# Mutating a minibinder against FliE

The target is the bacterial flagellar hook-basal body complex protein FliE.

Target sequence: MIKAINSLSSGEIAGIKASERVRESVQSFQQVLKEFIKDVNELQLEAGEAVEKAITGEINDIHDVMIAVEKAKTSFELLMEVRNKMLEAYKELMRLQV

Starting binder: MEELREKLEKKSPEDLIEVGKKYLEGLIEAAENGQPSLAKAAKHQLEEIDKLPPEEQAEALRDAIIVAAQEIRKEEKEEEQ

Backbone model:
Amino acid sequence: MIKAINSLSSGEIAGIKASERVRESVQSFQQVLKEFIKDVNELQLEAGEAVEKAITGEINDIHDVMIAVEKAKTSFELLMEVRNKMLEAYKELMRLQV
Amino acid sequence: MEELREKLEKKSPEDLIEVGKKYLEGLIEAAENGQPSLAKAAKHQLEEIDKLPPEEQAEALRDAIIVAAQEIRKEEKEEEQ
């Protein structure tokens, strides 16, 4: 229960290091997830800019607009799959509350 | 998030482990083809958690779910604006 340093044994020190490695892995995952969400947002903005430039005539090649929109769509669909997996876990845990 | 943490504390360690591992496995499957770095990070997290005693696995999986929920809620607010 208490992980105070004033009465630790050799086995308790090993357990604290294993817990710290796990905590670091959680933080690493959080950072990667945050970067992925940021990348999705950037692709959405790029698709919007491409559409605006096509409307104003700044981009003449519709193929470039289609690529930007497809990238934004594909990345957003993946983010939604990730989100749905997280929501499924949350709902399953809340279901067991009763 | 405090409400979520309180609800998760009422779950048995066995239920937290079962659901939490299913969550990470599902995330790995969902991300492995499109975002392999995310799948790799989730797989590493699962591997490190699996090395812990059951009580600590439950605690770690509870924390992982809370962290993920926080990131998803931030993203949802940005979409609504």

All structures and binding effects described here are predicted by computation, and none has been measured.

Trial 1. With isoleucine in place of Leu4, arginine in place of Leu38 and lysine in place of Gln45, the binder ranks far worse than the starting design. No reliable pose emerges, so only the old contacts can guide us. Binder Leu38 sits against the target's Phe29, Val32, Leu33 and Phe36, and putting a charge into that hydrophobic patch is a likely source of trouble.

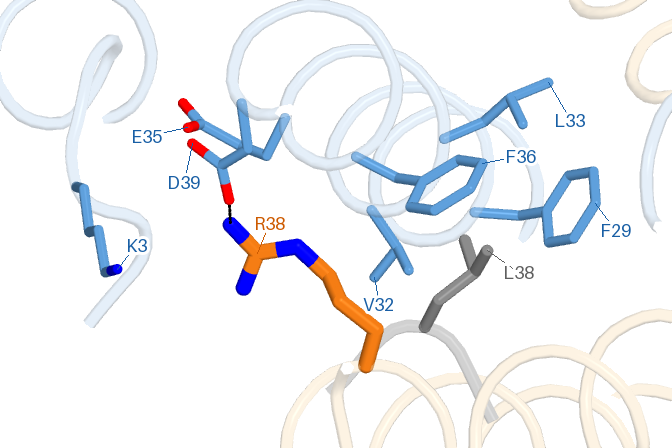
Arginine in place of Leu38 near target Phe29, Val32, Leu33 and Phe36, with the old side chain gray, the new one orange and target residues blue. Throughout, dashed lines are the polar contacts of just the one model drawn; the text follows the consensus of the predictions, so the two can differ.

Trial 2. Asparagine in place of Leu52, isoleucine in place of Val67 and valine in place of Ile72 give an inferior design by the score. The binder's loop residue 52 still meets target Ala18 and Val22, but with a polar side chain. On binder helix 4, Ile67 loses target Val26 and only grazes Gln30, while Val72 trades target Arg83 for Leu87. Any of these could contribute.

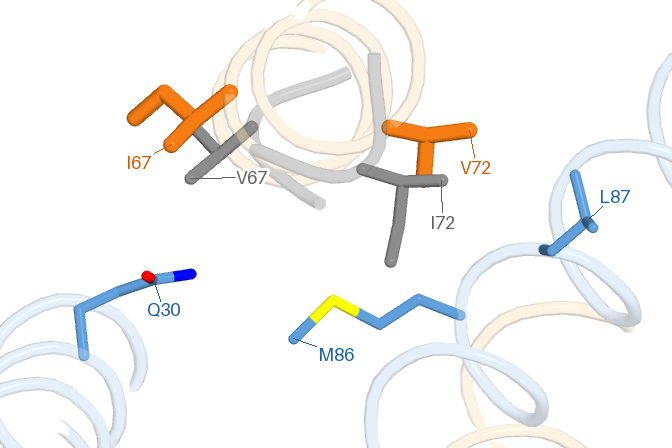
Valine in place of Ile72 and isoleucine in place of Val67 near target Gln30, Met86 and Leu87, with the old binder overlaid on the new pose.

Trial 3. Glycine in place of Gln45, methionine in place of Leu52 and methionine in place of Glu71 rank far worse. The complex cannot be modelled with confidence. Glycine removes the side chain that lay on target Ser25 and Val26 and may loosen binder helix 3, while methionine cannot reproduce the hydrogen bond from binder Glu71 to target Gln30.

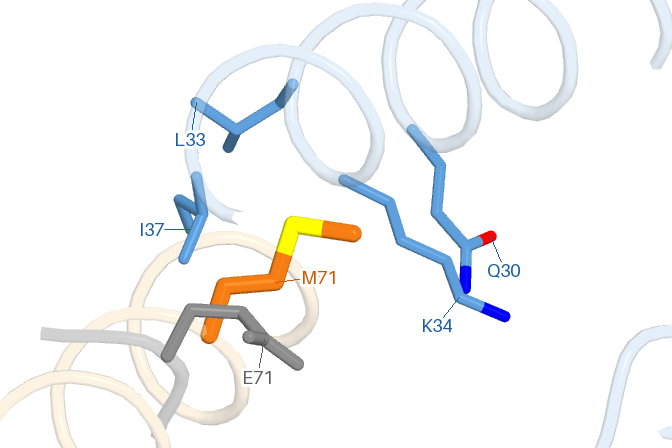
Methionine in place of Glu71, with target Gln30, Leu33, Lys34 and Ile37.

Trial 4. The binder takes asparagine in place of Asp15, alanine in place of Leu16 and valine in place of Gln45, and ranks far better. Val45 keeps the contacts with target Ser25 and Val26 and adds Phe29, so a compact nonpolar group seems to suit this spot. Binder positions 15 and 16 change their contacts little, though helix 1 loses its hold on target Tyr90 and Met94. The credit cannot be divided, and all three mutations carry forward in the running best.

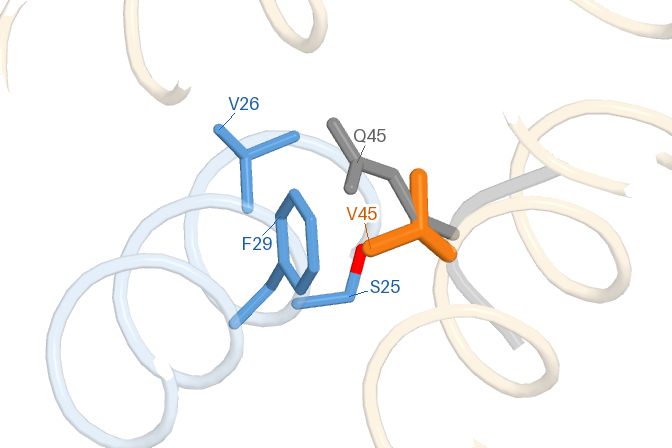
Valine in place of Gln45, with target Ser25, Val26 and Phe29.

Trial 5. Phenylalanine in place of Leu27, serine in place of Ala60 and phenylalanine in place of Ile65 rank worse than the running best. Binder Phe27 keeps the leucine's partners, and Ser60 remains marginal. Phe65 still touches target Met86, Ala89 and Leu93 but loses Tyr90, suggesting that a flat ring fits less well here than a branched chain.

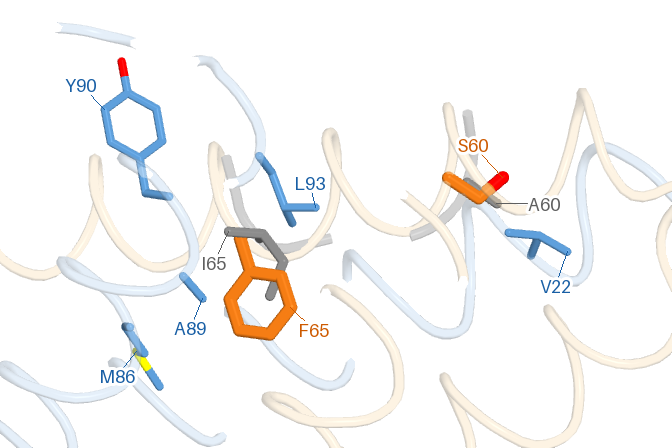
Phenylalanine in place of Ile65 and serine in place of Ala60, with target Val22, Met86, Ala89, Tyr90 and Leu93.

Trial 6. Leucine in place of Ala16, isoleucine in place of Val67 and phenylalanine in place of Glu71 make a far inferior binder by the score. The restored Leu16 rests on target Leu93, but Ile67 only brushes target Val26 and Gln30. Phe71 stays against target Leu33 and Lys34 without the hydrogen bond to Gln30. Binder Leu27 and Val45 also lose target Phe29, so the disturbance appears to spread.

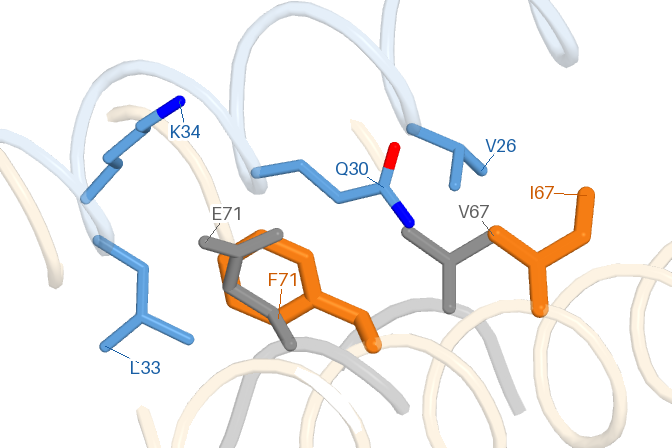
Phenylalanine in place of Glu71 and isoleucine in place of Val67, with target Val26, Gln30, Leu33 and Lys34.

Trial 7. With tyrosine in place of Leu24, glutamate in place of Gly26 and methionine in place of Glu75, the rank is about the same. Binder Tyr24 keeps target Phe29 and Met86, Glu26 forms a salt bridge with target Lys85, and Met75 adds target Leu79. Exposed salt bridges often gain little over solvation, which may partly explain the flat result. The running best stands.

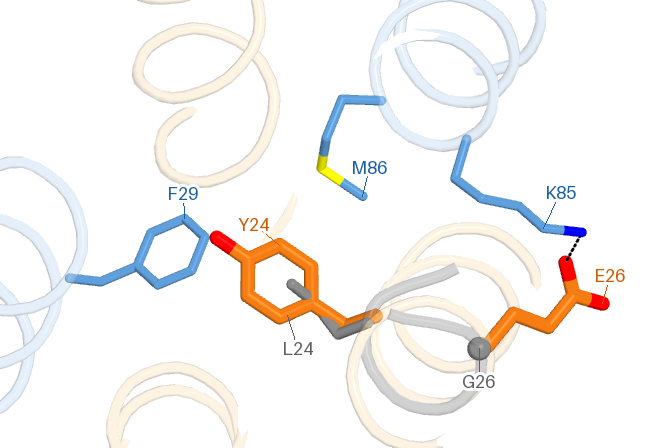
Tyrosine in place of Leu24 and glutamate in place of Gly26, with target Phe29, Lys85 and Met86.

Trial 8. Phenylalanine in place of Tyr23, lysine in place of Ala30 and leucine in place of Ile72 leave the design level by the score, and are not kept. Binder Phe23 gives up target Glu88 for Phe29 and Met86. Lys30 lies against target Lys85 instead of Glu81, and Leu72 exchanges target Leu33 for Ile37. These gains and losses may simply cancel.

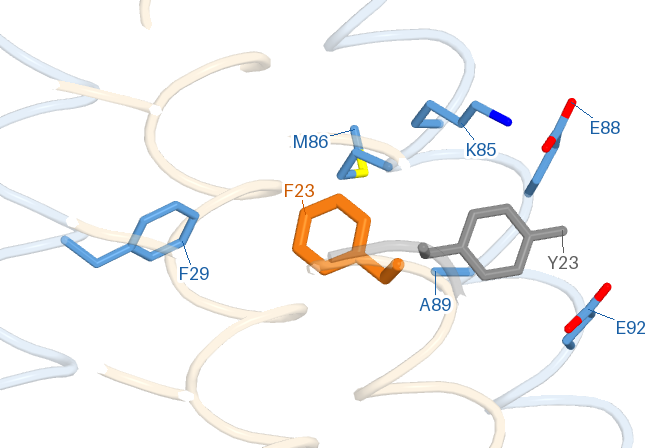
Phenylalanine in place of Tyr23, with target Phe29, Lys85, Met86, Glu88, Ala89 and Glu92.

Trial 9. Isoleucine in place of Lys10, leucine in place of Ala31 and alanine in place of Val67 rank worse. Binder Leu31 reaches target Leu78 and Val82, but Ile10 lets go of target Gln97. Ala67 loses target Val26 while its backbone hydrogen-bonds to Gln30. Binder Leu27 and Leu38 lose target Phe29 and Val82 respectively, so the new packing may come at the expense of the old.

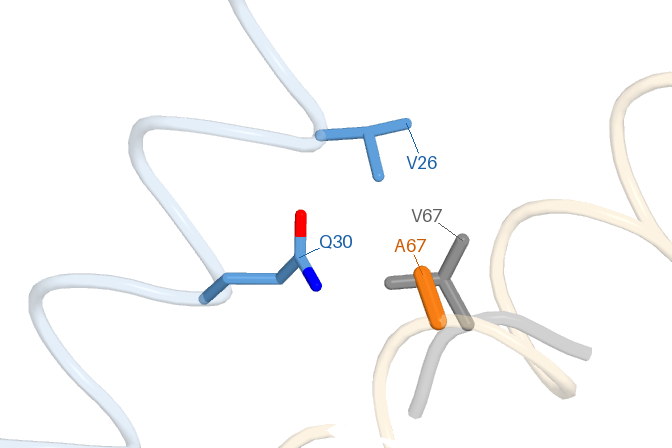
Alanine in place of Val67, with target Val26 and Gln30.

Trial 10. Given alanine in place of Lys11, isoleucine in place of Val45 and lysine in place of Glu71, the design ranks far worse. Binder position 11 stays peripheral, and Ile45 keeps the valine's partners. The conspicuous change is Lys71, which loses the hydrogen bond to target Gln30 and brings a positive charge near target Lys34. That is the likelier culprit, though crowding by isoleucine cannot be excluded.

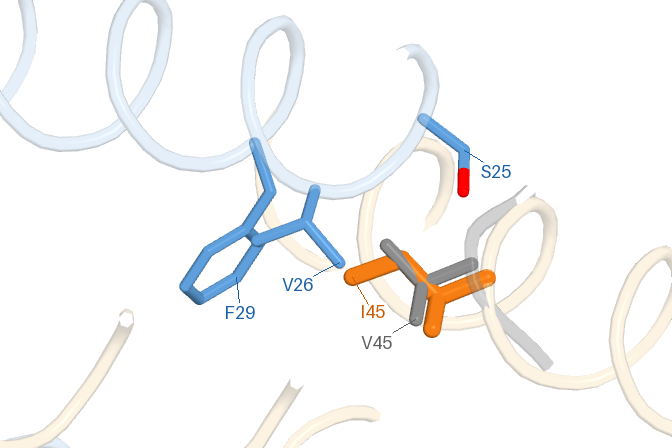
Isoleucine in place of Val45, with target Ser25, Val26 and Phe29.

Trial 11. Glycine in place of Ser37, glutamine in place of Ala41 and isoleucine in place of Val67 are far inferior by the score. Binder Gln41 puts a larger, polar group against target Phe29 and Val32, where alanine sufficed, and Gly37 may destabilize helix 3. Ile67 loses target Val26. Again the longer side chain at binder position 67 yields less contact, hinting that it fits poorly.

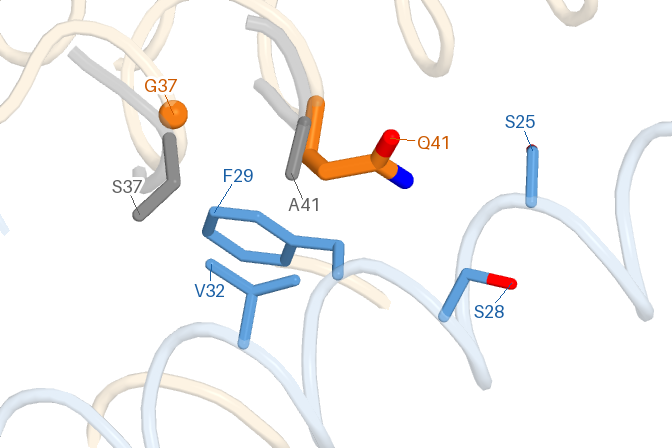
Glutamine in place of Ala41 and glycine in place of Ser37, with target Ser25, Ser28, Phe29 and Val32.

Trial 12. This design has leucine in place of Tyr23, serine in place of Val45 and phenylalanine in place of Ala68, and it ranks far worse. Binder Leu23 gains target Met86 but loses Lys85 and Glu88. Ser45 hydrogen-bonds to the backbone of target Ser25, giving up the packing on Val26 and Phe29. Phe68 also loses target Phe29, and its bulk may displace binder Leu24 and Leu27, which both come off target Met86.

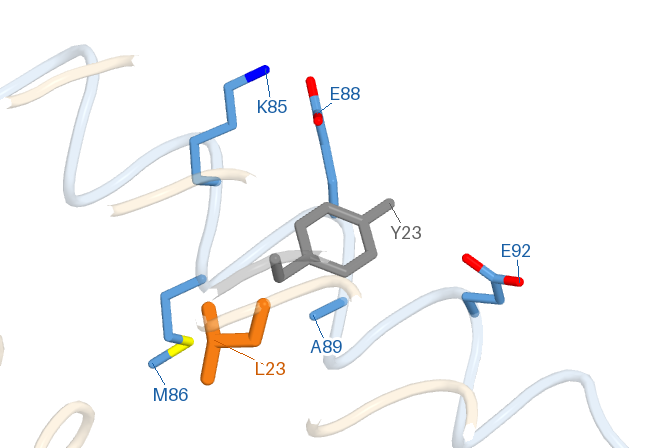
Leucine in place of Tyr23, with target Lys85, Met86, Glu88, Ala89 and Glu92.

Trial 13. Methionine in place of Leu52, isoleucine in place of Glu56 and methionine in place of Arg62 rank about even with the running best, which stays. Binder Met52 keeps target Ala18 and Val22 and adds Ser19, Ile56 makes no lasting contact, and Met62 lies on target Leu93 as arginine did. Since Met52 is tolerated here, the mutations at binder positions 45 and 71 become the stronger suspects in trial 3.

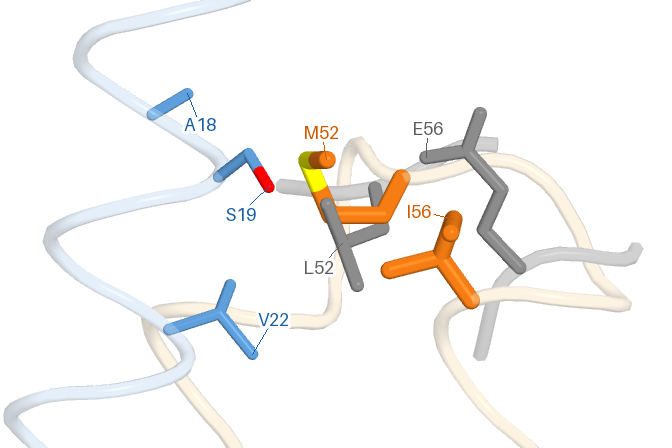
Methionine in place of Leu52 and isoleucine in place of Glu56, with target Ala18, Ser19 and Val22.

Trial 14. Leucine in place of Ala30, alanine in place of Val67 and leucine in place of Glu78 prove superior by the score. Binder Leu30 extends from target Glu81 onto Leu78 and Val82, covering hydrophobic surface that alanine could not reach. This is the most plausible source of the gain, since Ala67 also appeared in the inferior design of trial 9 and the binder's own Leu78 has no stable target contact. All three mutations enter the running best.

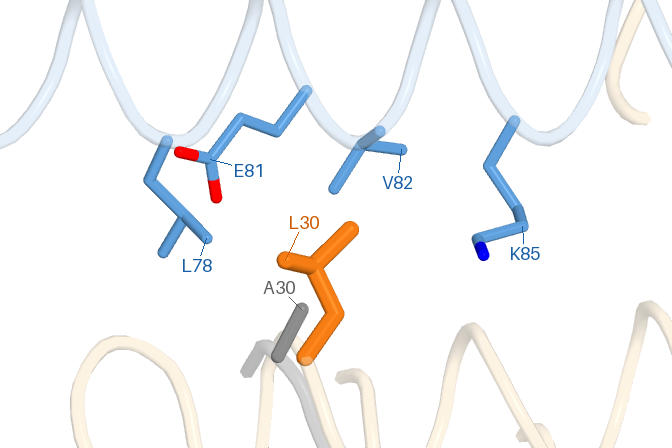
Leucine in place of Ala30, with target Leu78, Glu81, Val82 and Lys85.

Trial 15. With methionine in place of Gly34, phenylalanine in place of Lys51 and asparagine in place of Ala68, the binder ranks worse. Met34 reaches target Thr74 and Leu78, and Phe51 removes a positive charge near target Arg21, both apparently helpful. However, binder Asn68 leaves target Phe29 and Met86 for Leu33. An amide probably sits badly in the tight nonpolar space that alanine fills.

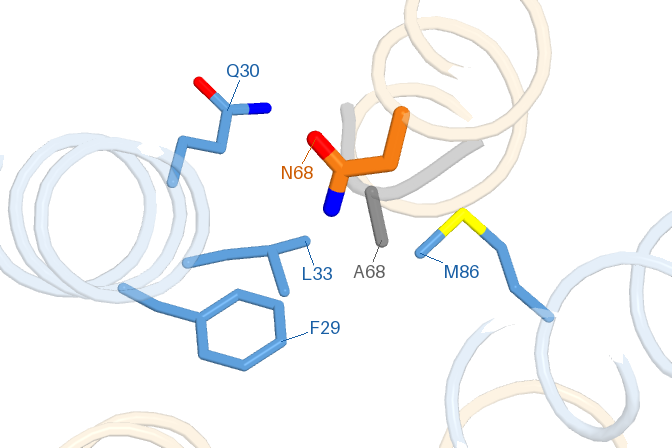
Asparagine in place of Ala68, with target Phe29, Gln30, Leu33 and Met86.

Trial 16. Phenylalanine in place of each of Tyr23, Ala60 and Glu79 makes little difference by the score, and the running best is retained. Binder Phe23 again swaps acidic partners for target Phe29 and Met86. Phe60 meets target Val22 and Arg23, and Phe79 spreads over target Val40, Asn41, Gln44, Phe76 and Leu79. Binder Leu27 and Leu30 lose target Met86 and Val82 respectively, perhaps offsetting these gains at the edges.

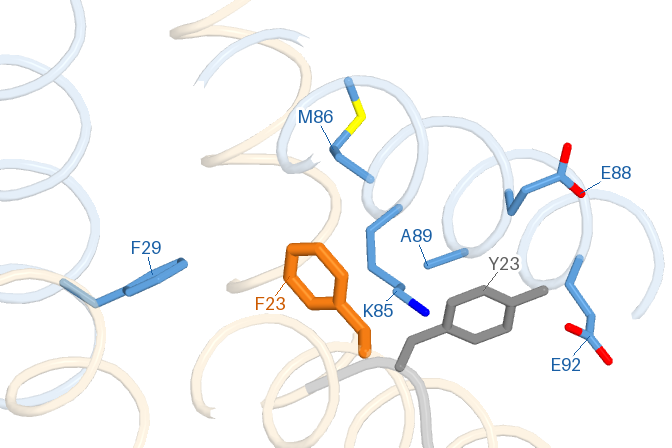
Phenylalanine in place of Tyr23, with target Phe29, Lys85, Met86, Glu88, Ala89 and Glu92.

Trial 17. Phenylalanine in place of Leu4, lysine in place of Leu30 and phenylalanine in place of Ile65 rank worse. Binder position 4 is off the interface either way. Lys30 abandons target Leu78, Glu81 and Val82 for the like-charged Lys85, and Phe65 loses target Tyr90 as it did in trial 5. Both losses of nonpolar packing could account for the drop.

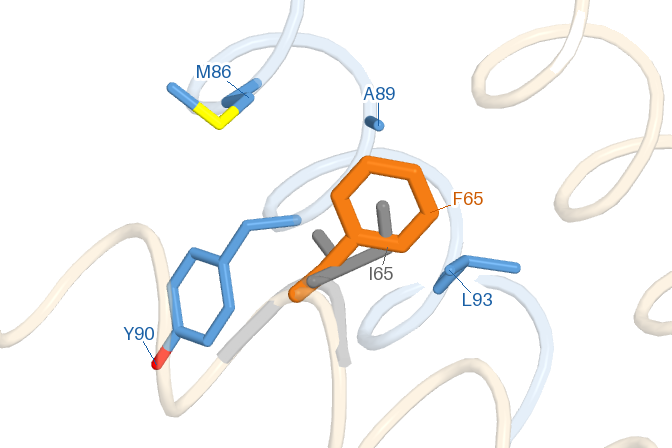
Phenylalanine in place of Ile65, with target Met86, Ala89, Tyr90 and Leu93.

Trial 18. Isoleucine in place of Ala16, tryptophan in place of Val45 and serine in place of Ala67 give a far inferior design by the score. Binder Ile16 remains marginal, and Ser67 gains a hydrogen bond to target Gln30. Trp45 touches the same target residues as valine, so its contacts alone do not explain the fall. The large ring may wedge the helices apart, which would fit binder Ala64 losing target Val26.

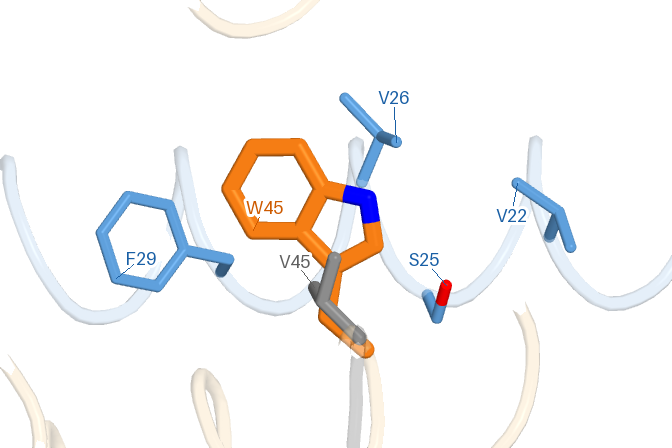
Tryptophan in place of Val45, with target Val22, Ser25, Val26 and Phe29.

The best design overall comes from trial 14 and ranks far better than the start, with a confidently predicted interface. It carries Asn15, Ala16, Leu30, Val45, Ala67 and Leu78.

Final binder: MEELREKLEKKSPENAIEVGKKYLEGLIELAENGQPSLAKAAKHVLEEIDKLPPEEQAEALRDAIIAAAQEIRKEEKLEEQ

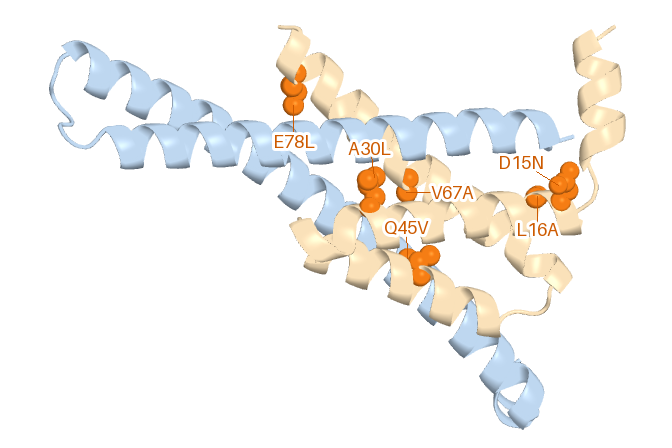
The whole final complex, with the target pale blue, the binder pale orange and side chains that differ from the start shown as orange spheres.

The predictions favor a binder that fits closely over FliE's hydrophobic helical surface, centred on target Phe29 and Met86. Binder Leu27 and Leu38 supply aliphatic packing there, with small alanines at 41 and 68. Valine is favored at binder position 45, against target Ser25, Val26 and Phe29. Leucine at 30 covers target Leu78 and Val82, and isoleucine at 65 reaches target Tyr90. Binder position 23 accepts tyrosine or phenylalanine, and 52 leucine or methionine. Among polar contacts, binder Glu71 looks the most worth keeping, since it hydrogen-bonds to target Gln30 and every design replacing it ranks far worse.

Because the mutations came in groups, each positional preference is an inference. With that caveat, the predictions argue against charge at binder position 38, larger or polar groups at 41 and 68, isoleucine at 67, phenylalanine at 65, and very small, polar or bulky residues at 45. Extra contacts around the rim offer little predicted benefit, especially when the central packing is disturbed.